# Antibody Fv variants against large ribosomal subunit protein uL29

Target, uL29 from Pseudomonadota: MKAKELRTKSPETLQEQLEGLLREQFNLRMQRGVGQLTRPSLMRAVRREIARIKTVMTELQAGAKS

Starting Fv, numbered sequentially along each chain: VH: QVQLVQSGAEVKKPGSSVKVSCKASGGSLRNKLVSWVRQAPGQGLEWMGWIIPKYDLTNYAQKFQGRVIITADESSNTAYMELNSLKSEDTAVYYCAKDDYDVGGGGSPYSDGPLDIWGQGTMVTVSS VL: DIVLTQTPLSLPVSLGDQASISCRSSQSLLLGNGDNNLHWYLQKPGQSPKLLIYKASNRVSGVPDRFSGSGSGTDFTLKISRVEAEDLGVYFCSQDQGDDGITFGAGTKLELK

Modelled complex:
């Protein structure tokens, strides 16, 4: 999801998405640990989206403080 | 068994956009990985990108980055691919396909993920 | 970016012949659990591709046992022990291990002499 679309979501929705992706990242790390990770590109995509959501949440929080 | 049914053929002018739909029946796409693959006449298969609808998570092939938008609508169980700024070399059959990946499985997560179910294809012709 | 090189690109046969198709990967597709992350598809004329073999050697349910996949690491082979008319079409190998998503081989067209 692009950062522009993420900025239209409520903080509660962003938090729910972040938690879901963190659980998926954990599952992918377990797969990698047992040699079953078939899609490293999925792990990378999950990492990128987690980072994007955290950045947007920080931006929205900073805007509210200013 | 999941079936994927795509929207009908389209004829487009250069510079325009196309949006192809891919509706699933017999199972939900929410927890699956849906890829879009195209095939120019007489040519091989070219992967464009995928979406995981549960997370609205996309990954695009570098060649299409900036021109392709892949989305999904859970309520209609439909995935979409939009390709912008069309050129004549974008004339192709566009396929959606899902893999046998189960996002968010319990315990020990794993994926067996080849593209196991394909749509029938959508011919997009770009001509002046 | 993982490149899959298929040989031959065209394979003329007579019905009943044995056919052998090669797929070579620019990087190893061998996973830590011993599986190989390579898949084979058949596209019959006028149809969408259909999965035949997953993880190098596993036939999809309903695929005849005259189809067999083998190989490991970078070198993979699809064999058809006795070609039938329904086997004609284009065969693609694919992988989804690279950083940039899925890639396909260029295809091998199995056709009548």
């Amino acid at each position: 999801m692009k950062a522009k679309e993420l900025r239209t979501k409520s903080p509660e929705t962003l938090q729910e998405q972040l938690e879901g992706l963190l659980r998926e990242q954990f599952n992918l790390r377990m797969q990698r640990g047992v040699g079953q990770l078939t899609r490293p590109s999925l792990m990378r995509a999950v990492r990128r989206e987690i980072a994007r959501i955290k950045t947007v949440m920080t931006e929205l929080q900073a805007g509210a403080k200013s | 068994q999941v079936q994927l049914v795509q929207s009908g053929a389209e004829v487009k002018k250069p510079g325009s956009s196309v949006k192809v739909s891919c509706k699933a029946s017999g199972g939900s796409l929410r927890n699956k990985l849906v890829s879009w693959v195209r095939q120019a006449p007489g040519q091989g298969l070219e992967w464009m990108g995928w979406i995981i609808p549960k997370y609205d998570l996309t990954n695009y092939a570098q060649k299409f980055q900036g021109r392709v938008i892949i989305t999904a609508d859970e309520s209609s169980n439909t995935a979409y691919m939009e390709l912008n700024s069309l050129k004549s070399e974008d004339t192709a059959v566009y396929y959606c396909a899902k893999d046998d990946y189960d996002v968010g499985g319990g315990g020990s997560p794993y994926s067996d993920g080849p593209l196991d179910i394909w749509g029938q294809g959508t011919m997009v012709t770009v001509s002046s | 970016d993982i490149v899959l090189t298929q040989t031959p690109l065209s394979l003329p046969v007579s019905l009943g012949d044995q056919a052998s198709i090669s797929c070579r990967s620019s990087q190893s597709l061998l996973l830590g659990n011993g599986d190989n992350n390579l898949h084979w598809y058949l596209q019959k004329p006028g149809q969408s591709p259909k999965l035949l073999i997953y993880k190098a050697s596993n036939r999809v349910s309903g695929v005849p046992d005259r189809f067999s996949g083998s190989g490991s690491g970078t070198d993979f082979t699809l064999k058809i022990s006795r070609v039938e008319a329904e086997d004609l079409g284009v065969y693609f190998c694919s992988q989804d291990q690279g950083d940039d998503g899925i890639t396909f081989g260029a295809g091998t067209k199995l056709e009548l002499k």

All structures and binding effects here are computed predictions, not measurements.

## Heavy-chain P109G and light-chain G32S

Under these substitutions, predicted binding is essentially unaffected. P109 in CDR-H3 and G32 in CDR-L1 only graze target Q36 and G35, respectively, and their replacements make no stable contact. Light-chain N33 also loses its backbone hydrogen bond to target G35, at no evident net cost. The starting design remains the reference.

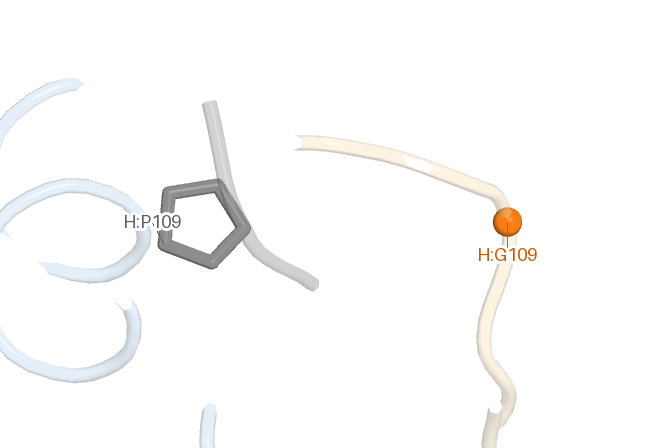
Heavy-chain P109G, with the old binder overlaid on the new pose (old side chain gray, new orange; target residues, blue elsewhere, are too distant to draw). Each close-up shows one of several predicted models, with close polar atoms joined by dashes; some don't hold up in repeat predictions, and the text doesn't count them.

## Heavy-chain D56T and P109T

The takeaway for this pair: modelled binding holds steady. D56 in CDR-H2 packs against target M1 but sits near the like-charged target E5. Threonine gives up both the packing and the repulsion, which may cancel. T109 makes no lasting contact, and neither substitution is kept.

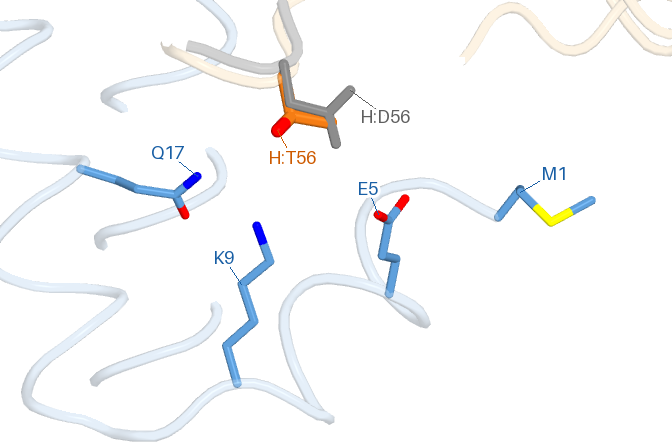
Heavy-chain D56T with target M1, E5, K9 and Q17.

## Heavy-chain L57R and G107T

Here's what these substitutions do: they lower predicted affinity. L57 in CDR-H2 lies against target A45, V46 and E49 on a helix, whereas arginine hydrogen-bonds to target S41. The pose shifts, and heavy-chain W50 leaves target L42 and A45. CDR-H3 position 107 has no stable contact either way, so disrupted hydrophobic packing around 57 is the likelier cause. The reference stands.

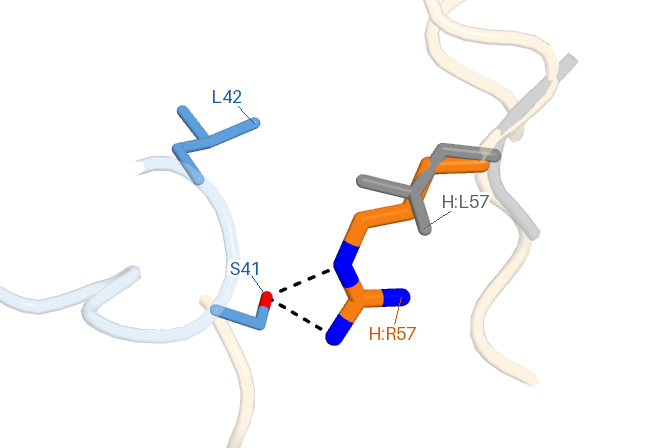
Heavy-chain L57R with target S41 and L42, the old binder overlaid on the new pose.

## Heavy-chain V103I and S108Y

Under these CDR-H3 substitutions, predicted binding is better. V103 barely reaches target E24, while the longer isoleucine packs against it. Neither serine nor tyrosine at 108 holds a contact. The added packing may explain the gain, though the substitutions are not tested separately. This variant becomes the reference.

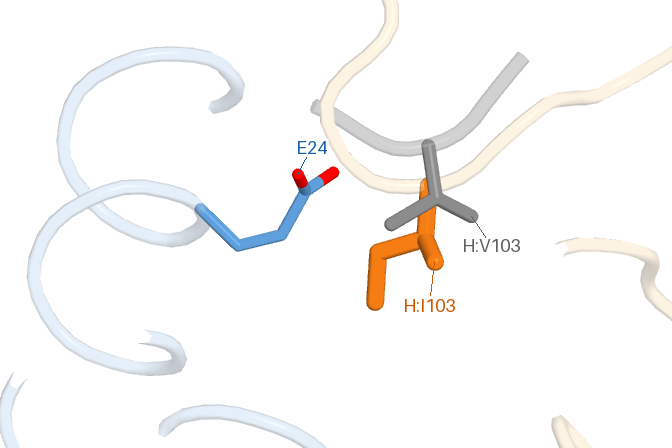
Heavy-chain V103I with target E24.

## Light-chain N33D and Q97D

The takeaway here: computed binding deteriorates sharply. In CDR-L1, N33 packs on target G35 and Q36 and forms a backbone hydrogen bond with G35; aspartate retains only the G35 packing. In CDR-L3, D97 gains a salt bridge to target R44, but light-chain N37 loses its hold on target T38. The new charge pair apparently cannot offset the loosened grip on this loop, and the variant is dropped.

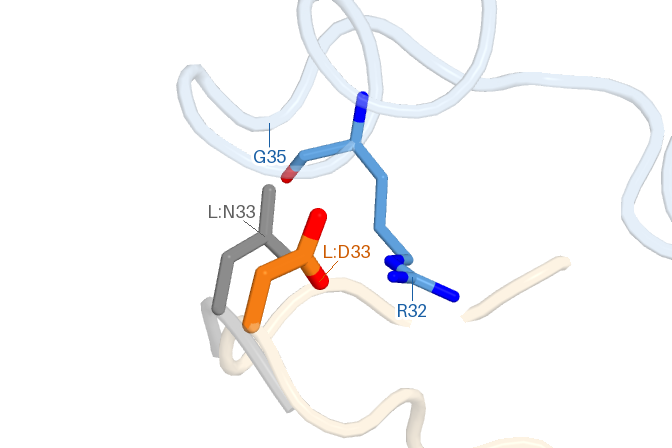
Light-chain N33D with target R32 and G35, the old binder overlaid on the new pose.

## Light-chain L31I and N33D

This CDR-L1 pair lowers predicted affinity. Position 31 is marginal as leucine or isoleucine. D33 again lacks the backbone bond to target G35, and heavy-chain L33 comes off target R39. That backbone bond was lost harmlessly with P109G and G32S, so weaker packing or the added charge may matter more. Neither substitution is kept.

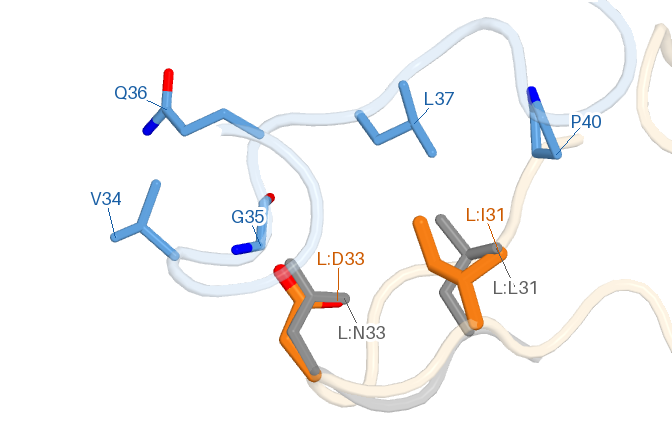
Light-chain L31I and N33D with target V34, G35, Q36, L37 and P40, the old binder overlaid on the new pose.

## Heavy-chain G104D and light-chain G32R

Under these substitutions, modelled binding is about the same. G104 in CDR-H3 hydrogen-bonds through its backbone to target E24, and aspartate loses that bond. Light-chain R32 reaches the backbone of target G33, and heavy-chain Y101 gains a bond to target Q31, so gains and losses may balance. The reference is unchanged.

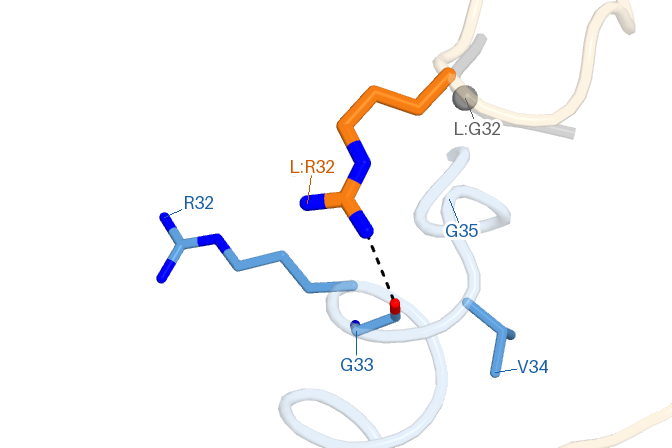
Light-chain G32R with target R32, G33, V34 and G35.

## Light-chain G32S and Q97N

The takeaway for these two: predicted binding deteriorates. Old and new residues alike only brush the target, at G35 for position 32 and at T38 and P40 for position 97. The contacts do not explain the decline. G32S appeared earlier in a neutral variant, which tentatively implicates Q97N. Both are set aside.

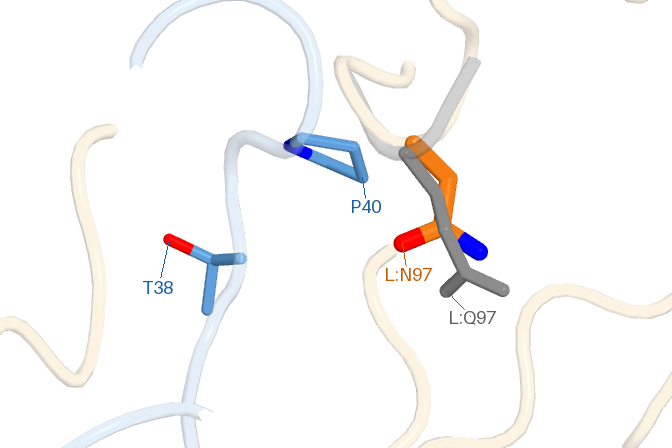
Light-chain Q97N with target T38 and P40.

## Heavy-chain D56G and I103S

Here's what this pair does: it lowers computed affinity. Glycine keeps the backbone hydrogen bond that D56 makes to target M1 in the current reference, but loses the packing. S103 swaps packing on target E24 for a hydrogen bond. Together with the V103I result, this suggests that nonpolar bulk serves 103 better than a small polar group. The reference stands.

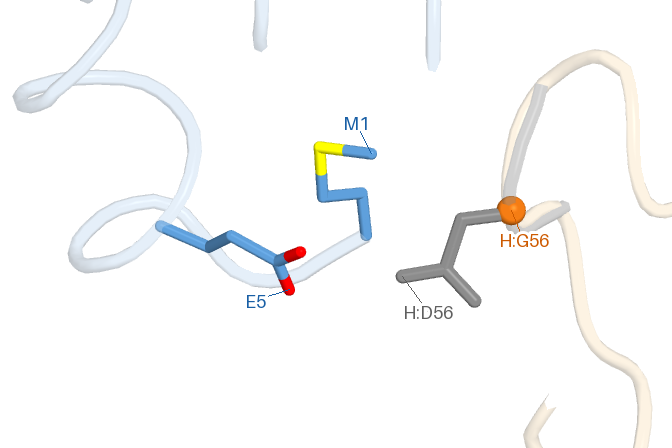
Heavy-chain D56G with target M1 and E5.

## Heavy-chain G104Y and light-chain Q97V

Under these substitutions, predicted binding is much worse. Y104 loses the backbone bond to target E24, and V97 only skims target P40. Light-chain N37 and D96 stop packing on target T38 and R39. The E24 bond also vanished in the neutral G104D variant, so tyrosine's bulk or the disturbed light-chain contacts are more plausible causes. The variant is dropped.

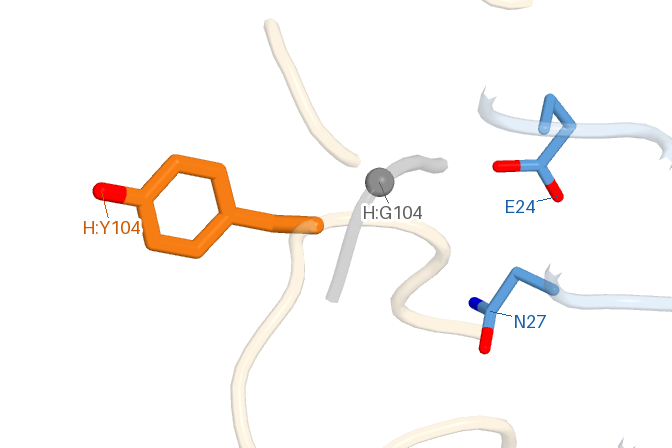
Heavy-chain G104Y with target E24 and N27.

## Heavy-chain D56S and G113I

The takeaway for this pair: modelled binding improves. Serine removes the negative charge near target E5 and only lightly touches M1. In CDR-H3, I113 forfeits glycine's backbone bond to target R39, yet heavy-chain D99 now packs on R39, I103 packs on target L42, and Y101 bonds to target Q31. Removing the charge at 56 brought no gain in earlier pairs, so a better-seated CDR-H3 may be responsible. This becomes the reference.

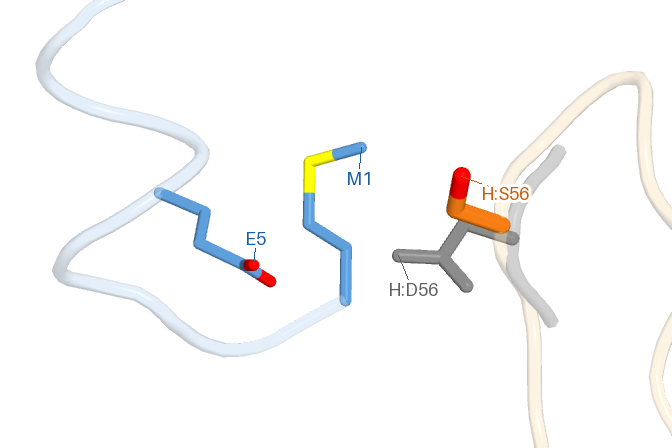
Heavy-chain D56S with target M1 and E5.

## Heavy-chain P109L and light-chain D100P

These substitutions lower predicted affinity. Neither original residue holds a target contact. L109 grazes target Q31, and P100 in CDR-L3 adds a backbone bond to target S41. However, heavy-chain Y55, I103 and Y110 lose packing on target Q17, L42 and V34, respectively. Moving prolines may reshape the loops. The reference stands.

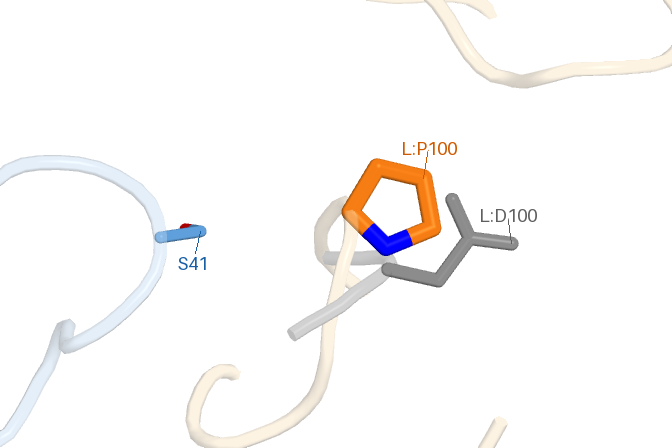
Light-chain D100P with target S41.

## Heavy-chain L57Y and light-chain D96T

Under this pair, computed binding is far worse. Y57 still packs on target A45 and E49 but misses V46, which leucine reaches. T96 in CDR-L3 touches target R39 but, being neutral, cannot replace aspartate's salt bridge. Either loss could account for the drop, and neither substitution is kept.

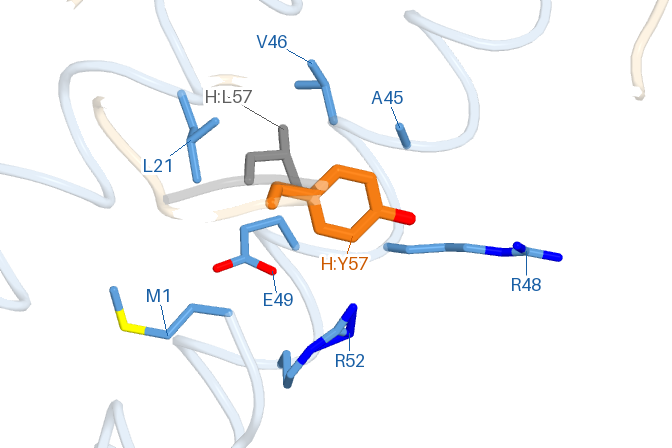
Heavy-chain L57Y with target M1, L21, A45, V46, R48, E49 and R52.

## Heavy-chain L33V and Y55K

The takeaway here: predicted binding deteriorates markedly. Shortening L33 in CDR-H1 nearly removes its contact with target R39. In CDR-H2, Y55 covers target Q17, G20 and L21, where a flat ring suits the helix surface exposed by glycine; lysine merely grazes target E24. Heavy-chain Y101 and I103 also lose contacts with E24, suggesting that the damage spreads. The variant is dropped.

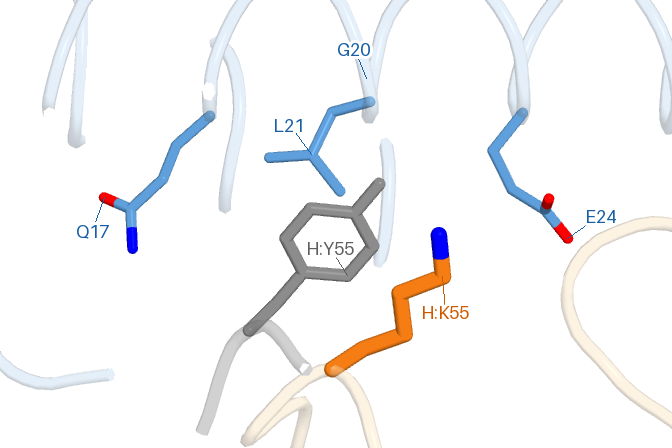
Heavy-chain Y55K with target Q17, G20, L21 and E24.

## Heavy-chain Y110H and light-chain D96E

Here's what these substitutions do: they raise predicted affinity. H110 in CDR-H3 gives up tyrosine's packing on target M30, Q31 and V34. The longer E96 keeps the salt bridge to target R39 and adds packing, while heavy-chain Y101 replaces D99 in packing against that arginine. A better fit around R39 is a plausible but unisolated cause. This variant becomes the reference.

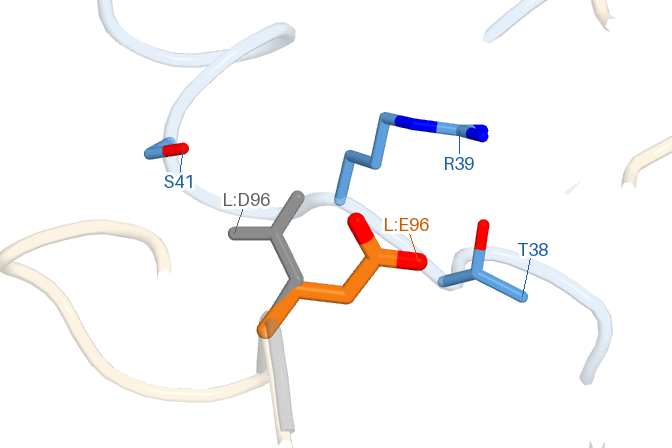
Light-chain D96E with target T38, R39 and S41.

## The final design

This last reference is the best overall, with a confidently modelled interface and far better predicted binding than the start. It carries heavy-chain D56S, V103I, S108Y, Y110H and G113I, plus light-chain D96E.

Final sequence: VH: QVQLVQSGAEVKKPGSSVKVSCKASGGSLRNKLVSWVRQAPGQGLEWMGWIIPKYSLTNYAQKFQGRVIITADESSNTAYMELNSLKSEDTAVYYCAKDDYDIGGGGYPHSDIPLDIWGQGTMVTVSS VL: DIVLTQTPLSLPVSLGDQASISCRSSQSLLLGNGDNNLHWYLQKPGQSPKLLIYKASNRVSGVPDRFSGSGSGTDFTLKISRVEAEDLGVYFCSQEQGDDGITFGAGTKLELK

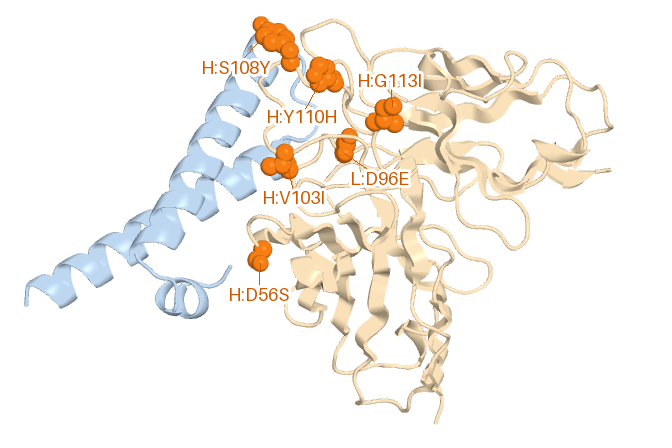
The final complex, with the target pale blue, the binder pale orange and side chains that differ from the start as orange spheres.

## What the predictions favor

Around target R39, the predictions favor acids backed by packing. Heavy-chain D99 and D112 and light-chain E96 form salt bridges, while heavy-chain L33 and Y101 lie against the arginine.

The target helices favor aromatic and aliphatic side chains on the heavy chain: W50 on target L42 and A45, Y55 on Q17, G20 and L21, L57 on A45, V46 and E49, and I103 on E24 and L42. In the final model, heavy-chain Y108 covers target M30 and V34, and Y101 hydrogen-bonds to target E24 and Q31.

Along the target loop from G35 to T38, the predictions favor the neutral amides of light-chain N33 and N37. Light-chain Q97 also seems worth keeping despite its slight contact, since every variant replacing it fares worse.

With substitutions tested only in pairs, the cautions are inferences. Avoid lysine at heavy-chain 55, arginine or tyrosine at 57, shorter side chains at heavy-chain 33 and 103, tyrosine at heavy-chain 104, aspartate at light-chain 33, and loss of the acid at light-chain 96. In these models, a new hydrogen bond or salt bridge seldom makes up for lost packing.